A patch rich in acidic side chains and exposed loop backbone is awkward to bind, because its polar groups must be compensated for the water they give up. The target here, a DUF1540 domain-containing protein from Clostridia, presented such a patch to a nanobody. All structures and binding outcomes below were computed, and none was measured.

Target sequence: MGNLNCNAASCMHNCDNQCCLNSICVEGSLACQCDETCCSDYEHQKHGSTNMCHIPKDSLTISCQATNCIYNTNKKCDADHVDISGIKAVTENDTVCTTFQARG

Starting nanobody: EVQLLESGGGEVQPGGSLRLSCAASGFISQKDYLSWYRQAPGKQREWVSTIGYEGGTAYAESVKGRFTISRDNAKNTLYLQMSSLRAEDTAVYYCAKLKFRYEDFSVERVDYWGQGTLVTVKP

Backbone model:
Amino acid sequence: MGNLNCNAASCMHNCDNQCCLNSICVEGSLACQCDETCCSDYEHQKHGSTNMCHIPKDSLTISCQATNCIYNTNKKCDADHVDISGIKAVTENDTVCTTFQARG
Amino acid sequence: EVQLLESGGGEVQPGGSLRLSCAASGFISQKDYLSWYRQAPGKQREWVSTIGYEGGTAYAESVKGRFTISRDNAKNTLYLQMSSLRAEDTAVYYCAKLKFRYEDFSVERVDYWGQGTLVTVKP
């Protein structure tokens, strides 16, 4: 379980820079930099729709395919805090895990 | 629209080397993976190797240490350097484009295929 901040306000699961899902997955199995990652649970909020989950989570399970990240242990993120960036996102490919840090 | 064209296949003796090339046309984003697959006669198409935009690589166990994947992003070209070739490496080799979001490299994850280039390792 980890603390999550997400500025992808266009995501239907986003509420006040938090996520209403119990878990997310960060993709990018061959990532060497954060721009090669994304949140695969991003879902674009349709015109006129509202967030389906009313209870934002300040802690959730974060799975991660980016095994080159120093926080990745067996495809789980063990960082205390994770930032997902996507302020202009319209698809999941527009999101980025900015906490990603490549192993040295 | 992405188009992939392989070249460099041919006949080689066991222990020999070949370098395959794949010229890609169309847009390849930083989140796209490029891959090699192969299909031996009478067998299913199998994954060989994948490379990400910034050079992250993965290899099938059967080719580790013998094959090296690389890409030239300026030329939009993917390469496979094959060495220590064996009879079991005889196959049609295919260039492929994937999205990075796929955590496995099964053939069902391929967006675009090339037409293939034949590699024959003579006994």
């Amino acid at each position: 379980m980890g603390n999550l901040n997400c500025n992808a306000a266009s995501c239907m699961h986003n509420c006040d820079n938090q996520c209403c899902l119990n878990s997310i997955c960060v993709e990018g199995s061959l990532a060497c930099q954060c721009d090669e990652t994304c949140c695969s649970d991003y879902e674009h909020q349709k015109h006129g729709s509202t967030n389906m989950c009313h209870i934002p989570k300040d802690s959730l399970t974060i799975s991660c395919q980016a095994t080159n990240c120093i926080y990745n242990t067996n495809k789980k993120c063990d960082a205390d805090h994770v930032d997902i960036s996507g302020i202009k996102a319209v698809t999941e490919n527009d999101t980025v895990c900015t906490t990603f840090q490549a192993r040295g | 629209e992405v188009q992939l064209l392989e070249s460099g296949g041919g006949e080689v003796q066991p222990g020999g080397s070949l370098r395959l090339s794949c010229a890609a046309s169309g847009f390849i984003s930083q989140k796209d993976y490029l891959s090699w697959y192969r299909q031996a006669p009478g067998k299913q198409r199998e994954w060989v190797s994948t490379i990400g935009y910034e050079g992250g690589t993965a290899y099938a166990e059967s080719v580790k240490g013998r094959f090296t994947i690389s890409r030239d992003n300026a030329k939009n070209t993917l390469y496979l350097q094959m060495s220590s070739l064996r009879a079991e490496d005889t196959a049609v080799y295919y260039c492929a484009k994937l999205k990075f979001r796929y955590e496995d490299f099964s053939v069902e994850r391929v967006d675009y295929w090339g037409q293939g280039t034949l590699v024959t390792v003579k006994p």

Numbering runs sequentially along each chain, without an antibody scheme. Each mutant was made from, and compared with, the best design so far, called the parent sequence.

F100I, in the binder's CDR3 loop, yielded a far tighter predicted binder. Phe100 had rested against the target's Glu27, Gly28, Thr37 and Cys38; isoleucine exchanged Glu27 for Glu36. Binder Lys31 traded a backbone hydrogen bond at target Asn93 for one at Asp35, and binder Arg101 gained one at target Ser40. The compact, branched side chain may have let its neighbors settle more favorably. This mutant became the parent sequence.

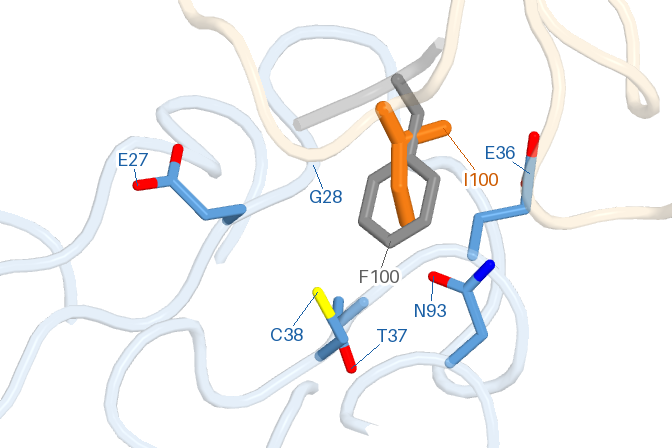
F100I, with the old side chain gray, the new one orange, and target Glu27, Gly28, Glu36, Thr37 and Cys38 blue. Throughout, dashed lines are the polar contacts of just the one model drawn; a bond that most other predictions lack is treated as absent in the text.

For R101P, the predicted change in binding was a large decrease. Arg101 had paired its Ser40 hydrogen bond with a salt bridge to target Glu92. Proline, uncharged and unable to donate a hydrogen bond, only grazed target Glu27, Gly28 and Ser29. Arginine stayed.

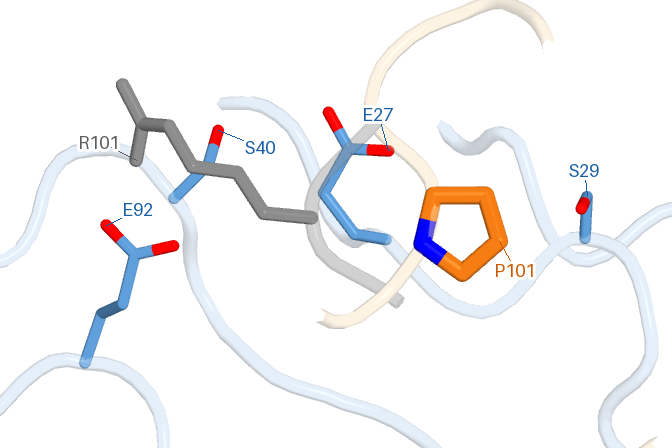
R101P beside target Glu27, Ser29, Ser40 and Glu92.

Carrying Q30R+S106T, the binder was predicted to bind better than the parent sequence. In CDR1, Arg30 kept glutamine's contact with target Asp35 and added a salt bridge to it. Neither serine nor threonine at CDR3 position 106 touched the target consistently. The charge pair was the likelier explanation, but the edits were never separated, and both were carried forward.

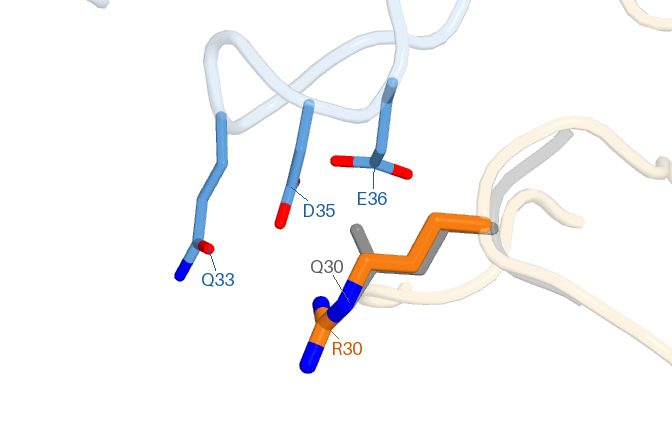
Q30R beside target Gln33, Asp35 and Glu36.

The G56Y mutant's affinity was estimated to be far lower than that of the parent sequence. Gly56, in CDR2, had just brushed target Leu30 and Cys32. With tyrosine, the binder could not be placed reliably, so crowding by the ring remained a guess. The edit was dropped.

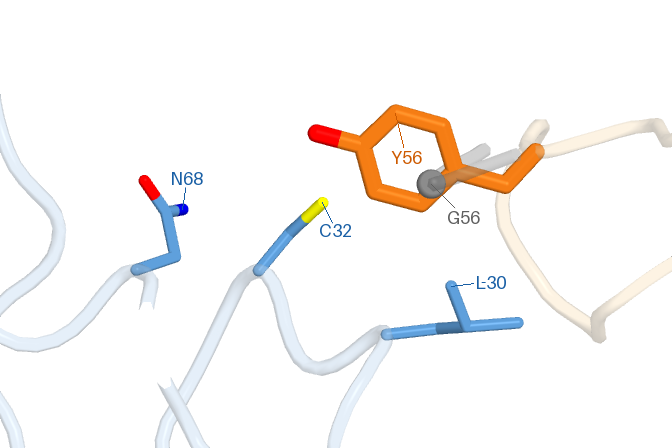
G56Y beside target Leu30, Cys32 and Asn68.

With Y33E, predicted binding strength shrank sharply. Tyr33, in CDR1, had lain against target Leu30 and hydrogen-bonded to the backbone of Ser29 and Leu30. Glutamate still touched Leu30 and bonded to Ser29, but the backbone bonds disappeared, and binder Ile100 lost target Thr37 and Cys38. A carboxylate probably could not stand in for tyrosine's ring and hydroxyl, so Tyr33 remained.

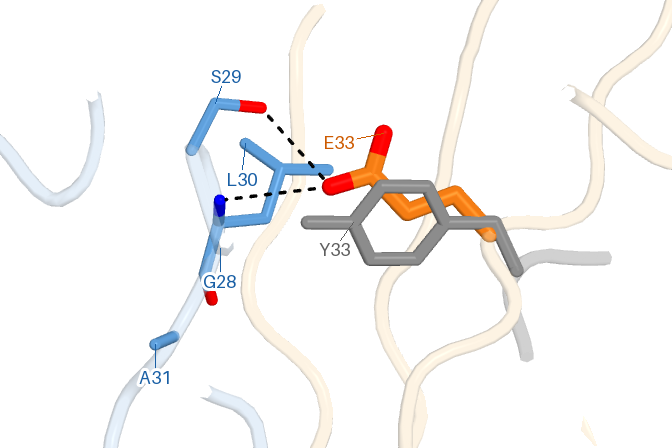
Y33E beside target Gly28, Ser29, Leu30 and Ala31.

Computationally, the Y33T mutant bound far less favorably than the parent sequence and was set aside. No dependable bound structure emerged to explain this. Threonine has a hydroxyl but is much shorter than tyrosine, suggesting, together with the glutamate result, that the ring's reach and surface mattered.

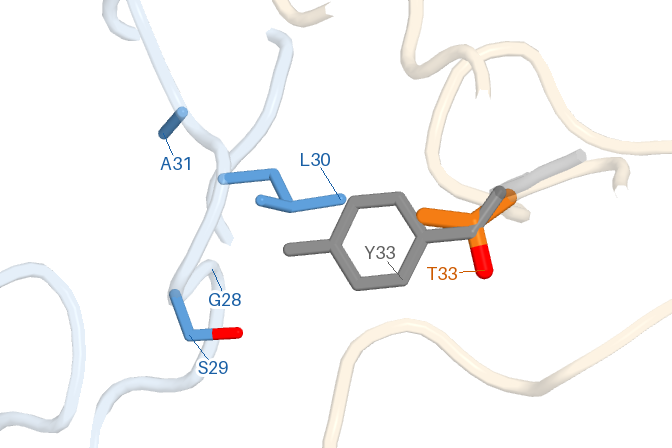
Y33T beside target Gly28, Ser29, Leu30 and Ala31.

T50V, in CDR2, yielded a binder predicted to be about equivalent to the parent sequence. Threonine and valine are similarly shaped, and both leaned on target Leu30, so the hydroxyl seemed dispensable. With no clear gain, Thr50 stayed.

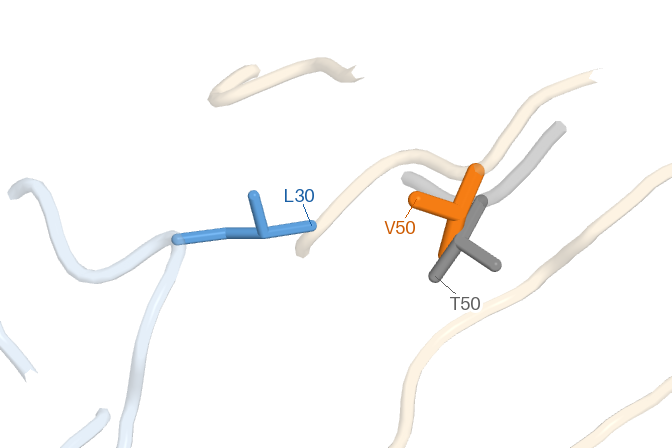
T50V beside target Leu30.

For I100P, the computed change was a steep drop in binding. Ile100 had fitted against target Gly28, Thr37 and Cys38, whereas proline merely skimmed Glu27 and Asn93. The binder's hydrogen bonds to the backbone of target Asp35 and Ser40 also vanished. Proline probably removed packing while constraining the loop, and was not kept.

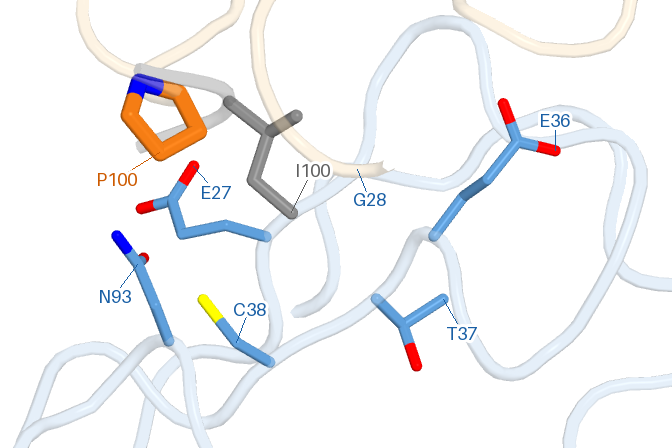
I100P beside target Glu27, Gly28, Thr37, Cys38 and Asn93.

Carrying G56R, the binder was expected to bind worse than the parent sequence. Where glycine had scarcely made contact, arginine lay against target Leu30, Cys32 and Asn68, hydrogen-bonding to the last. However, binder Tyr53 and Arg101 lost their hydrogen bonds to target Glu36 and Ser40, respectively. Accommodating a large side chain apparently cost more than its new contacts repaid, and glycine stayed.

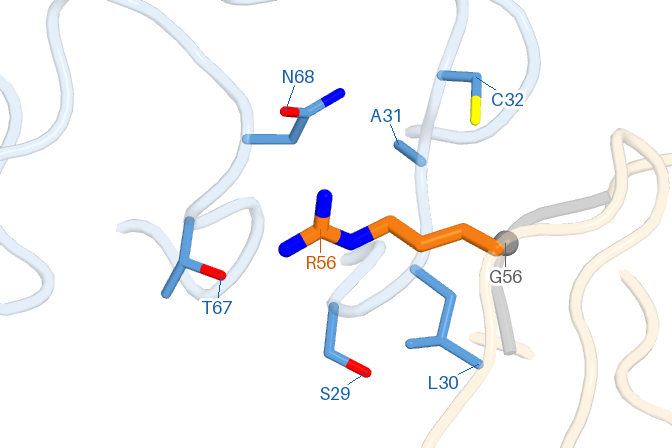
G56R beside target Leu30, Cys32 and Asn68.

The estimated affinity of T50F fell far below that of the parent sequence, and the edit was discarded. There was no trustworthy complex to inspect. Since valine had been tolerated, the space beside target Leu30 plausibly accepted a nonpolar group but not a bulky ring.

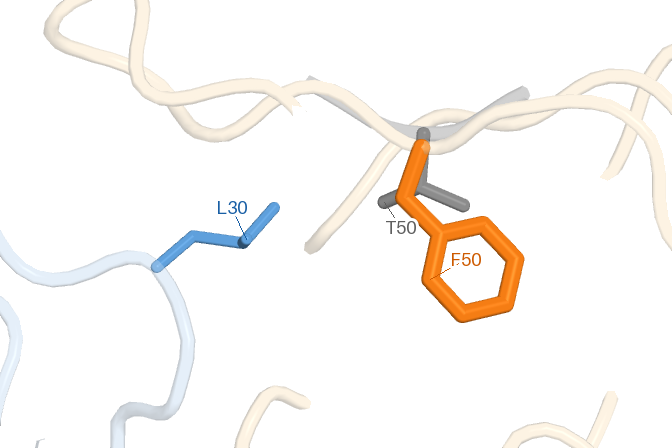
T50F beside target Leu30.

For the K31T mutant, modelled binding weakened greatly. Lys31, in CDR1, had rested on target Asn93 and hydrogen-bonded to the backbone of Asp35, Thr37, Asn93 and Thr95. An ammonium group on a long, flexible chain suits such a gathering of carbonyl oxygens. Threonine presumably could not reach them, although its binding geometry was uncertain. Lysine was retained.

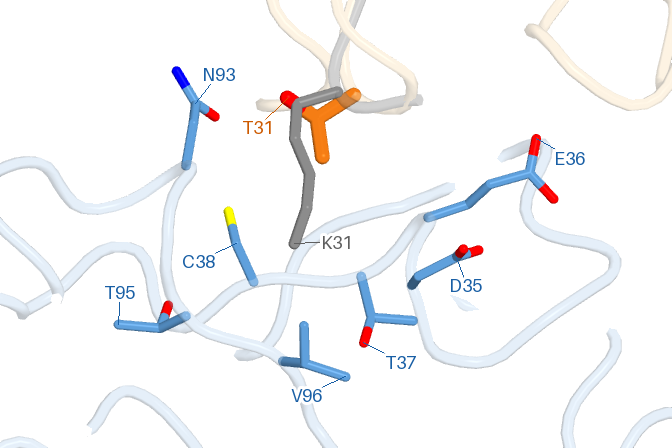
K31T beside target Asp35, Thr37, Asn93 and Thr95.

Computationally, I100S bound less favorably than the parent sequence. Serine gave up isoleucine's packing on target Gly28, Thr37 and Cys38 and hardly reached Glu27. Hydrogen bonds to target Asp35, Glu36 and Ser40 were lost too, though a new salt bridge from binder Arg101 to target Glu27 may have softened the penalty. Isoleucine stayed.

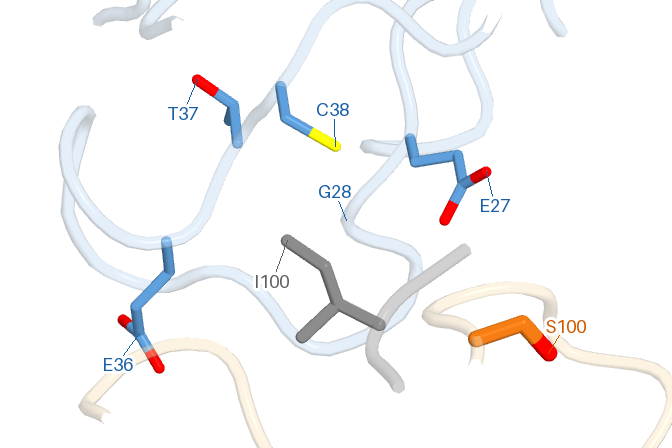
I100S beside target Glu27, Gly28, Thr37 and Cys38.

I100Y yielded a far looser predicted binder and was dropped. Tyrosine kept contact with target Cys38, left Gly28 and Thr37, and reached Glu27, Glu92 and Asn93, hydrogen-bonding to Glu92 and Asn93. Meanwhile, binder Arg30 lost its packing and Lys31 its hydrogen bond at target Asp35, and binder Tyr53 lost its bond to target Glu36. As with phenylalanine, a ring here seemed to hinder its neighbors.

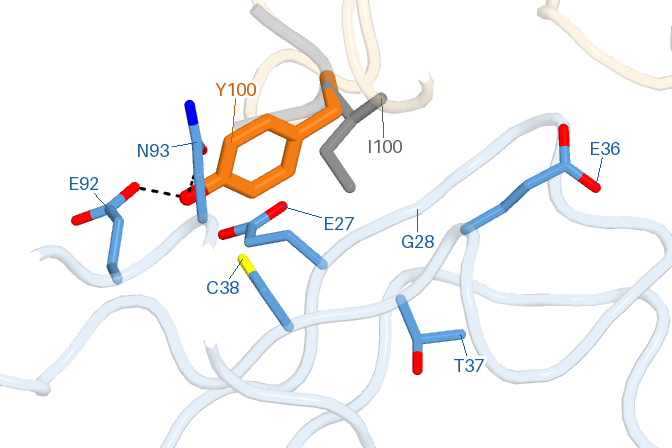
I100Y beside target Glu27, Cys38, Glu92 and Asn93.

For E103S, in CDR3, the predicted change in binding was an increase. Glu103 had touched target Gln65 and formed a salt bridge with target Lys75; serine only brushed Glu27, Ser29 and Gln65. Those losses did not explain the gain. Removing a negative charge near target Glu27 may have eased repulsion, and binder Ile100 also gained packing on target Glu36. This mutant became the parent sequence.

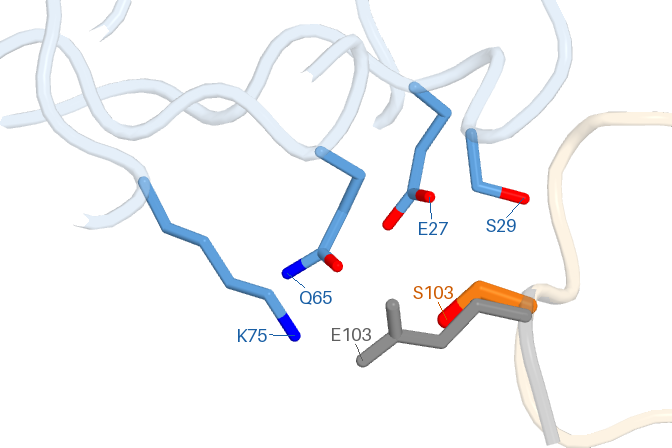
E103S beside target Glu27, Ser29, Gln65 and Lys75.

Carrying K31Y, the binder was predicted to bind far worse than the parent sequence. Tyrosine lay against target Asn93 and bonded to its backbone, but forfeited lysine's bonds to Asp35, Thr37 and Thr95. A long but neutral side chain seemed no substitute for the ammonium group, and Lys31 stayed.

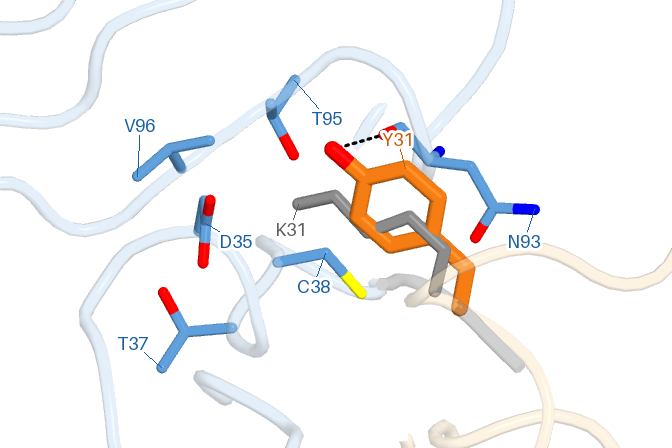
K31Y beside target Asp35, Thr37, Asn93 and Thr95.

The affinity of E54G+I100P was estimated to be far lower than that of the parent sequence. In CDR2, Gly54 kept its backbone hydrogen bond to target Glu36 but lost glutamate's packing against Gln33 and Glu36. Pro100 lost isoleucine's hold on target Glu36, Thr37 and Cys38. Proline alone had been very damaging earlier, so the effect of E54G remained unclear. Neither edit was kept.

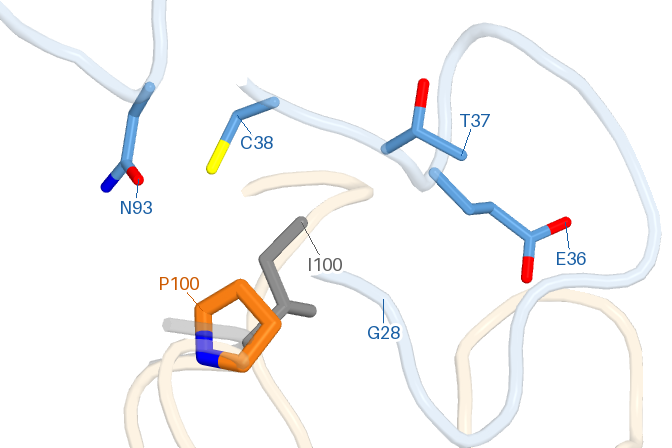
The I100P edit of E54G+I100P beside target Gly28, Glu36, Thr37, Cys38 and Asn93.

The best design carried Q30R+F100I+E103S+S106T. It was predicted to bind far better than the start, with a confidently modelled interface.

Final sequence: EVQLLESGGGEVQPGGSLRLSCAASGFISRKDYLSWYRQAPGKQREWVSTIGYEGGTAYAESVKGRFTISRDNAKNTLYLQMSSLRAEDTAVYYCAKLKIRYSDFTVERVDYWGQGTLVTVKP

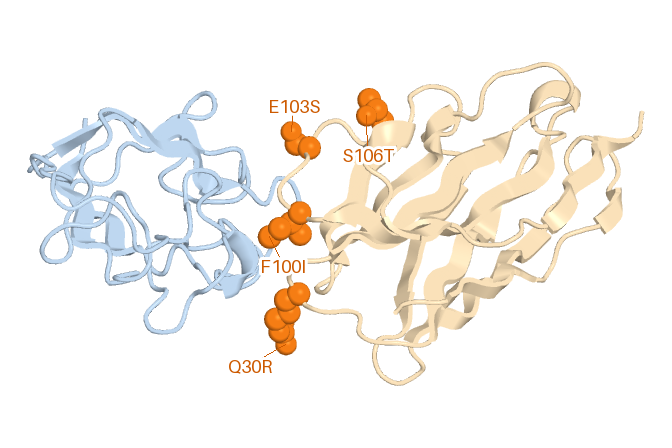
The final complex, with the target pale blue, the binder pale orange and the side chains changed from the start as orange spheres.

The predictions favored a binder that met the target's acids and exposed backbone with positive side chains: Arg30 at target Asp35, Arg101 at target Glu92 and Ser40, and Lys31 at the backbone of target Asp35, Thr37 and Thr95. Around target Leu30, they favored Tyr33 and a small branched residue, threonine or valine, at binder position 50. Binder Phe105 also covered Leu30, and the backbones of binder Tyr53 and Glu54 bonded to target Glu36, though these residues were never tested alone. Position 100 did best with compact, nonpolar isoleucine against target Thr37 and Cys38, and position 103 did better with serine than glutamate. The predictions argued against bulk at binder positions 50 and 56, proline at 100 or 101, aromatic rings or serine at 100, and giving up Lys31 or Tyr33.